Nanobody design against an IS200-like transposase domain

The site on this bacterial transposase IS200-like domain-containing protein poses a mixed chemical problem. A helix rich in charged side chains runs beside a largely nonpolar strand, and a binder that covers both must make up for the water it strips from their polar groups.

Target sequence: MSNIPQRWHEENQWYFVTVVTFGRDPWLREEKNANLLMQCFREERKIHPFRVGALTILPDHWHCILRPLSGHLGKVIGSVKKRMWHQRREHEPKLGEI

Starting nanobody (VHH): QVKLEESGGGSVQAGGSLRLSCAASGHIGRIIESGWFRQVPGKEREGVARIDSGSGSTWYADSVRDRFTISQDNAKNTVYLQMNSLKLEDTAIYYCTLFLRRSEGQFILFDVWGQGTQVTVSS

Predicted starting complex, target first:
Amino acid sequence: MSNIPQRWHEENQWYFVTVVTFGRDPWLREEKNANLLMQCFREERKIHPFRVGALTILPDHWHCILRPLSGHLGKVIGSVKKRMWHQRREHEPKLGEI
Amino acid sequence: QVKLEESGGGSVQAGGSLRLSCAASGHIGRIIESGWFRQVPGKEREGVARIDSGSGSTWYADSVRDRFTISQDNAKNTVYLQMNSLKLEDTAIYYCTLFLRRSEGQFILFDVWGQGTQVTVSS
């Protein structure tokens, strides 16, 4: 049973993150909506620099491999989810597998 | 498989100008955004300028607005940063970056970063 966040943060390399859409809505199947998620990553990088090894977008979830350049992984992921939530005009993102 | 080659850095007196270039090579795919970041030693890396590949829309950090201009030559897969009226606080390592997109049954976004080029502004 492996808890990644603290150990991974200390090694400051790459993190793997998975987020599921609210209610398993396949909302991201539409290119327009996938583009919104990609735009959220682009906007967040202005505030918290990070590298994106891969962001893979599936209809009802997305995965990313990212490397924070400032050591703020939790803030980066939280901010992206918040931007996506506001773009979609929903109050809370669906419970994600992390 | 994508390589970025930055050039044009160096030393310049305050008030002077430099032009940075970033040439992309390899299996580039579709570029959706090009940009420049900079980092002063001991501080966090910050965004400087970016350009949307499709629309040509630009963004600049407040600290460089009206002094720096980002542009692109899509035929050469090259992005430029013209830096005018340089100040001491512009001294930093400047990094070129691209956001690339692929669509192979699913949407994939990733970035590529250059190794950085030093810009030094002296009084």

All structures here are modelled, and every binding outcome is a prediction drawn from them, not a measurement. Residues are numbered sequentially along each chain, with no antibody scheme. Each variant is compared with its parent, the best design so far.

E33Y replaces a CDR1 glutamate that lies against target Arg42 and forms a salt bridge with it. Compared with the parent, the swap produces far looser predicted binding. The variant has no reliable placement on the target, probably because tyrosine cannot supply the charge that pairs with the arginine.

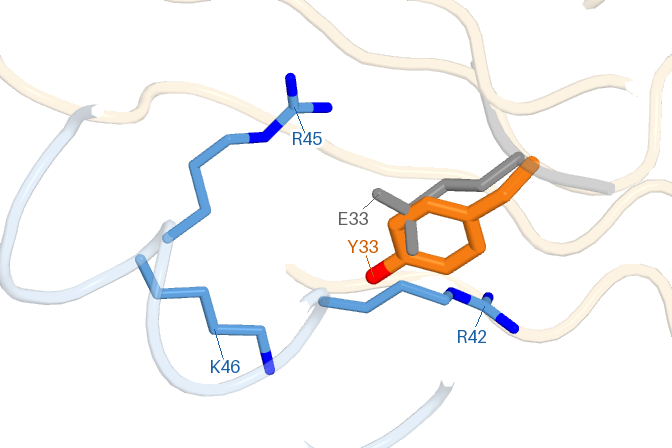
E33Y laid onto the parent's pose near target Arg42, Arg45 and Lys46, with the old side chain gray, the new one orange and target residues blue. Dashes in these pictures mark polar contacts in a single prediction; only those that persist from model to model count as bonds in the text.

R101G removes a CDR3 side chain that reaches the target helix, forming a salt bridge with Glu31, hydrogen bonding to Asn35 and touching Met38. The swap is predicted to tighten binding and is carried forward. Gly101 makes no lasting contact, and binder Trp113 loses touch with target Arg45. These losses do not explain the gain, though glycine may let the loop settle more easily.

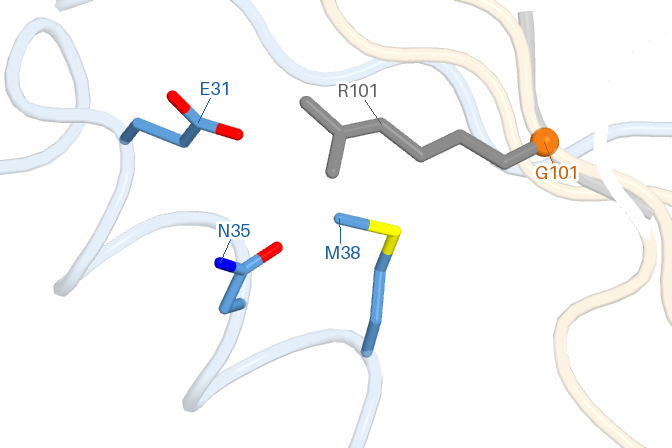
R101G with target Glu31, Asn35 and Met38.

D52Q puts a neutral amide in place of a CDR2 aspartate that also pairs with target Arg42. Computed affinity declines steeply, and no dependable binding mode emerges. Glutamine can hydrogen bond, so the missing charge or extra length is the likely cause.

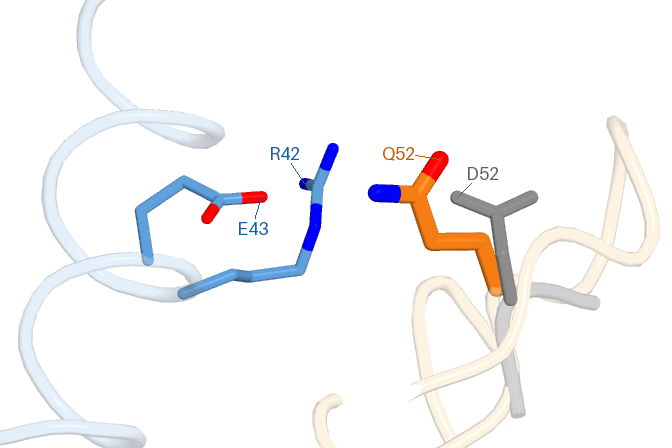
D52Q with target Arg42 and Glu43.

F110G strips the ring from a CDR3 residue that only grazes target Val52, Gly53 and Ala54. In the model, the variant performs far worse than the parent, and its position is uncertain. Such light contact hardly explains this. Phe110 may instead brace its binder neighbors Leu109 and Asp111, whose backbones hydrogen bond to the target strand.

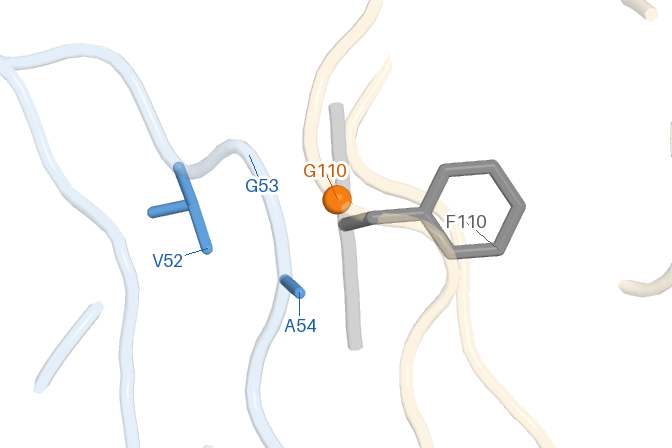
F110G with target Val52, Gly53 and Ala54.

D52Y trades the CDR2 aspartate paired with target Arg42 for an aromatic ring. It produces much looser predicted binding, with no well-defined complex. Tyrosine can stack against arginine, but here that seems a poor substitute for a salt bridge.

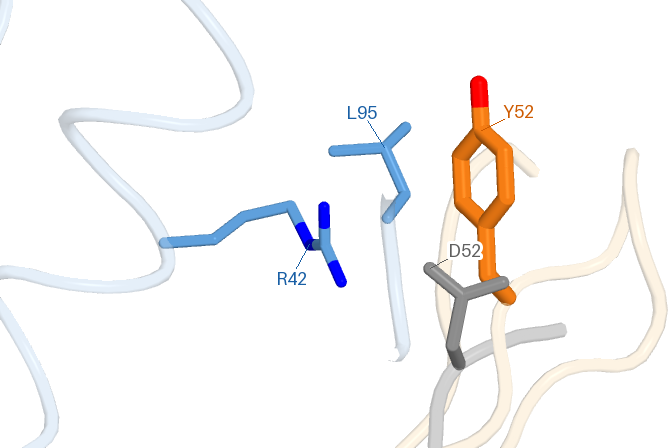
D52Y with target Arg42 and Leu95.

R30Y changes a CDR1 arginine that has no consistent contact with the target. Built into the parent, it greatly loosens modelled binding and leaves the nanobody's orientation unresolved. The contacts offer no explanation, although an effect on loop shape is possible.

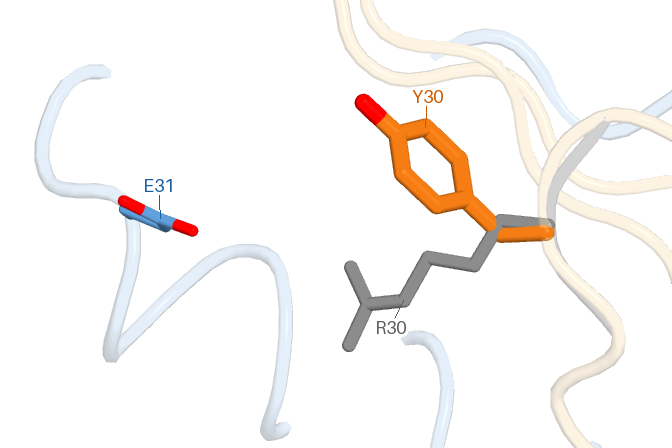
R30Y with target Glu31.

F107W enlarges a CDR3 residue that nestles against target Glu31, Ala34 and Ile57 and shares a backbone hydrogen bond with the isoleucine. Predicted affinity declines relative to the parent. Trp107 keeps all of this and adds target Met38, so lost contact is not the reason. The larger ring may fit awkwardly between helix and strand.

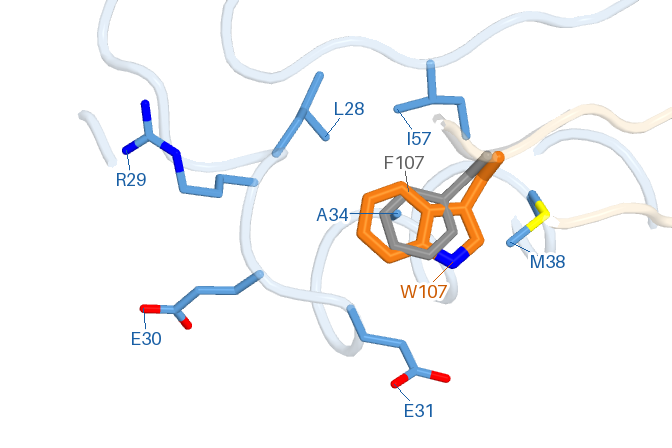
F107W with nearby target residues, including Glu31, Ala34, Met38 and Ile57.

F107M+I108W makes that same phenylalanine a methionine and enlarges its CDR3 neighbor, which brushes target Leu55 and Thr56. The variant is predicted to perform far worse than the parent and cannot be placed with confidence. Losing one ring, adding the other, or both could disturb the loop's pairing with the target strand.

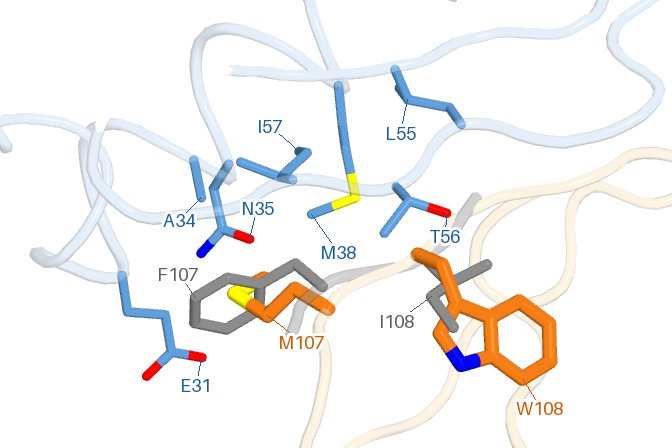
F107M+I108W with nearby target residues, including Ala34, Leu55, Thr56 and Ile57.

F107M alone puts a flexible chain where the ring meets target Glu31, Ala34 and Ile57. It produces looser computed binding. Met107 only skims target Leu55, Thr56 and Ile57, without the backbone hydrogen bond, and may be too mobile to anchor the loop. Binder Ile32 gains contact with target Met38, while binder Phe99 loses target Arg45. The drop is smaller than for the double swap, suggesting that I108W adds harm in that pair.

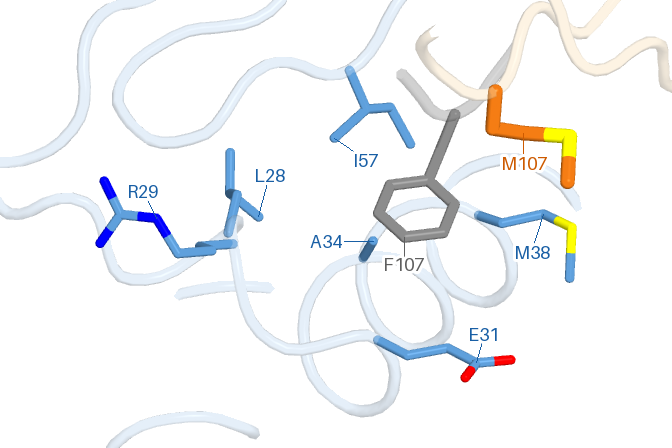
F107M with nearby target residues, including Glu31, Ala34, Met38 and Ile57.

D52S offers target Arg42 a small hydroxyl in place of the CDR2 carboxylate. The swap sharply loosens predicted binding, and the model settles on no clear arrangement. Small, medium and large neutral replacements all fare alike, which points to charge more than size.

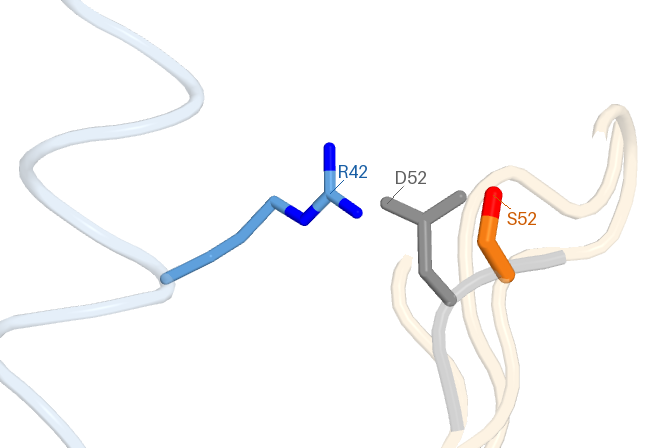
D52S with target Arg42.

L109F alters a CDR3 leucine that touches target Met38 and Leu55 and pairs with the latter's backbone. Computed affinity improves, and this variant becomes the parent. Phe109 keeps those interactions and reaches target Ile57. Binder Ile32 and Phe99 gain contact with target Met38, while binder Phe37 and Phe99 lose it with target Arg45. The ring probably fills the nonpolar space between helix and strand more fully.

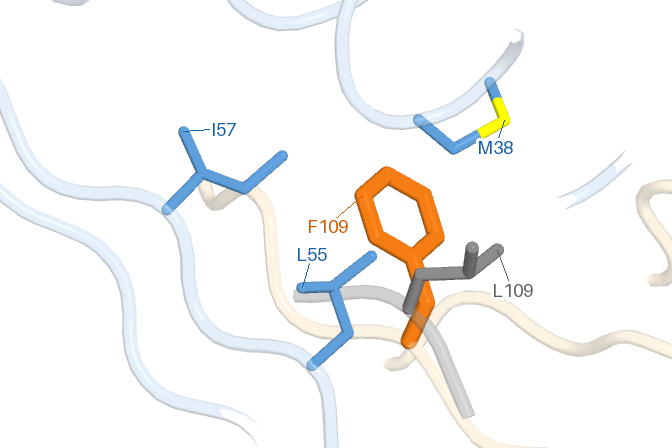
L109F with target Met38, Leu55 and Ile57.

F107L substitutes a branched aliphatic group for the ring resting on target Glu31, Ala34 and Ile57. In the model it performs on par with the parent, which is retained. Leu107 loses that packing but keeps the backbone hydrogen bond, and binder Gln106 now meets target Thr56 and Leu58, perhaps in compensation. This parent carries Phe109, so the comparison with methionine is imperfect.

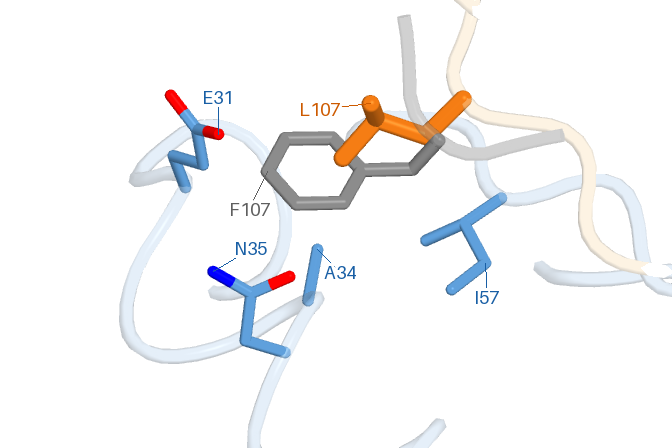
F107L with target Glu31, Ala34, Asn35 and Ile57.

D111F replaces a CDR3 aspartate that forms a salt bridge with target Arg45, lies against target Arg51 and Val52, and hydrogen bonds to that valine's backbone through both main chain and side chain. The swap produces far looser predicted binding, with no trustworthy geometry. The likely reason is that a phenyl ring can make neither of the carboxylate's polar interactions.

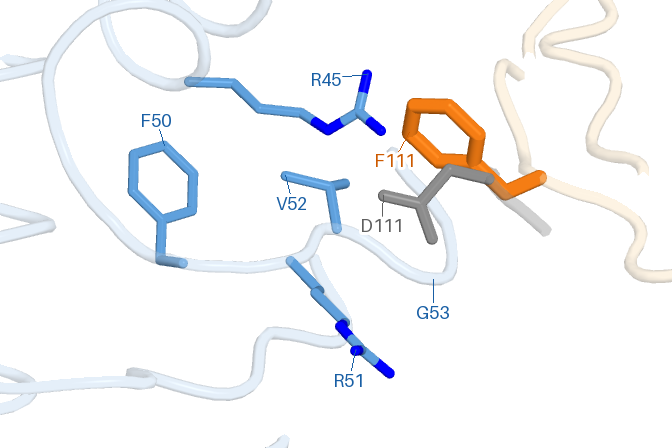
D111F with target Arg45, Phe50, Arg51, Val52 and Gly53.

R50E+G101R reverses a CDR2 charge and restores the starting arginine in CDR3, where Gly101 has no stable contact. Binder Arg50 lies against target Arg45 and Lys46, hydrogen bonding to the arginine's backbone while sitting near its like charge. Together the swaps greatly tighten predicted binding, and both are carried forward.

Glu50 forms salt bridges with target Arg45 and Lys46. Binder Glu33 also pairs with that lysine, binder Phe99 regains target Arg45, and binder Ile108 settles against target Thr56. Arg101 holds no steady contact. Turning repulsion into attraction is the most plausible explanation, but neither swap is tested alone in this parent.

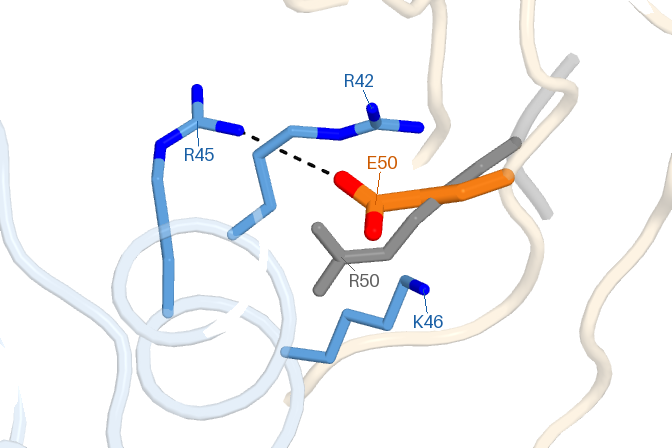
R50E with target Arg42, Arg45 and Lys46.

T97E introduces an acid at the base of CDR3, where threonine hydrogen bonds to target Arg45. Modelled affinity declines relative to the parent. Glu97 forms a salt bridge with that arginine, but binder Glu50 loses its bridges to target Arg45 and Lys46, and binder Glu33 loses its own to the lysine. The added acid appears to compete with an existing network.

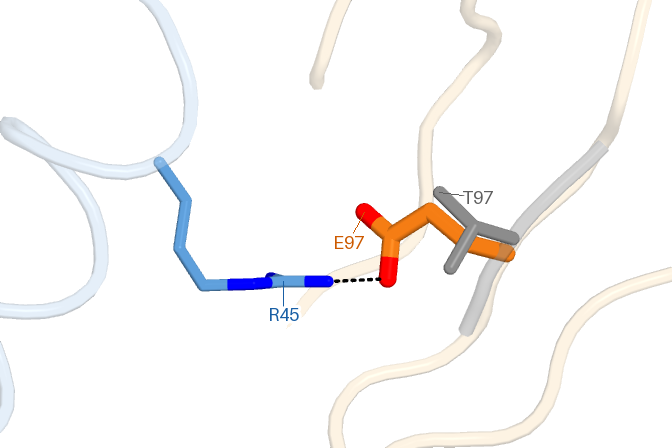
T97E with target Arg45.

F99Y adds a hydroxyl to a CDR3 ring set among target Met38, Arg42, Arg45 and Val52. The variant is predicted to perform worse than the parent. Tyr99 loses contact with target Arg45 and keeps the rest. The hydroxyl may be costly to bury, or may shift the ring.

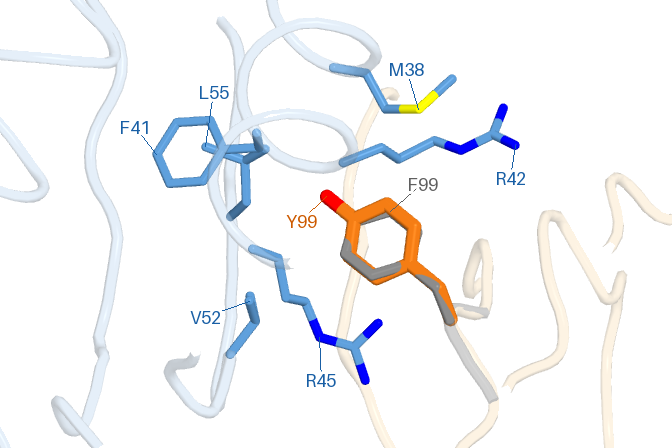
F99Y with nearby target residues, including Met38, Arg42, Arg45 and Val52.

The best design overall is the starting nanobody with R50E+L109F, position 101 having returned to arginine. Its interface is modelled with confidence, and its predicted binding is far better than at the start.

Final sequence: QVKLEESGGGSVQAGGSLRLSCAASGHIGRIIESGWFRQVPGKEREGVAEIDSGSGSTWYADSVRDRFTISQDNAKNTVYLQMNSLKLEDTAIYYCTLFLRRSEGQFIFFDVWGQGTQVTVSS

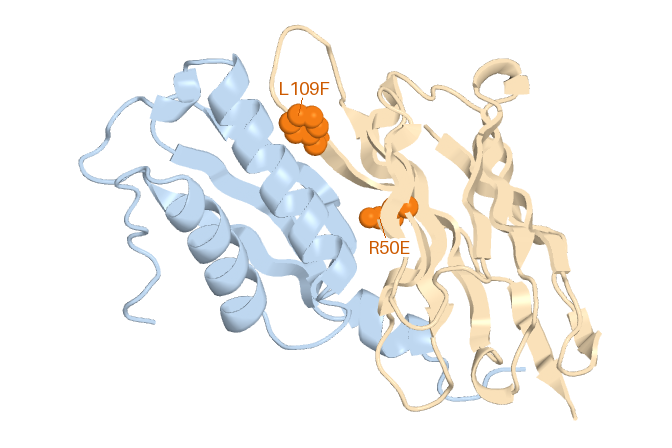
The whole final complex, with the target pale blue, the binder pale orange and the side chains changed by R50E+L109F as orange spheres.

The predictions favor a binder that meets the target's basic helix face, Arg42, Arg45 and Lys46, with carboxylates at binder positions 33, 50, 52 and 111. Every neutral replacement tried at 33, 52 or 111 is heavily disfavored. Placement seems to matter more than total charge, since neutral Thr97 is preferred to a further acid.

For the nonpolar patch of target Ala34, Met38, Val52, Leu55 and Ile57, the predictions favor phenylalanines at binder positions 99, 107 and 109, along with backbone hydrogen bonds from 107, 109 and 111 to the target strand. Leucine is tolerated at 107 alongside Phe109. The models argue against tryptophan or methionine at 107 and tyrosine at 99. They also favor keeping binder Arg30 and Phe110, where the swaps tried are costly despite little direct contact with the target.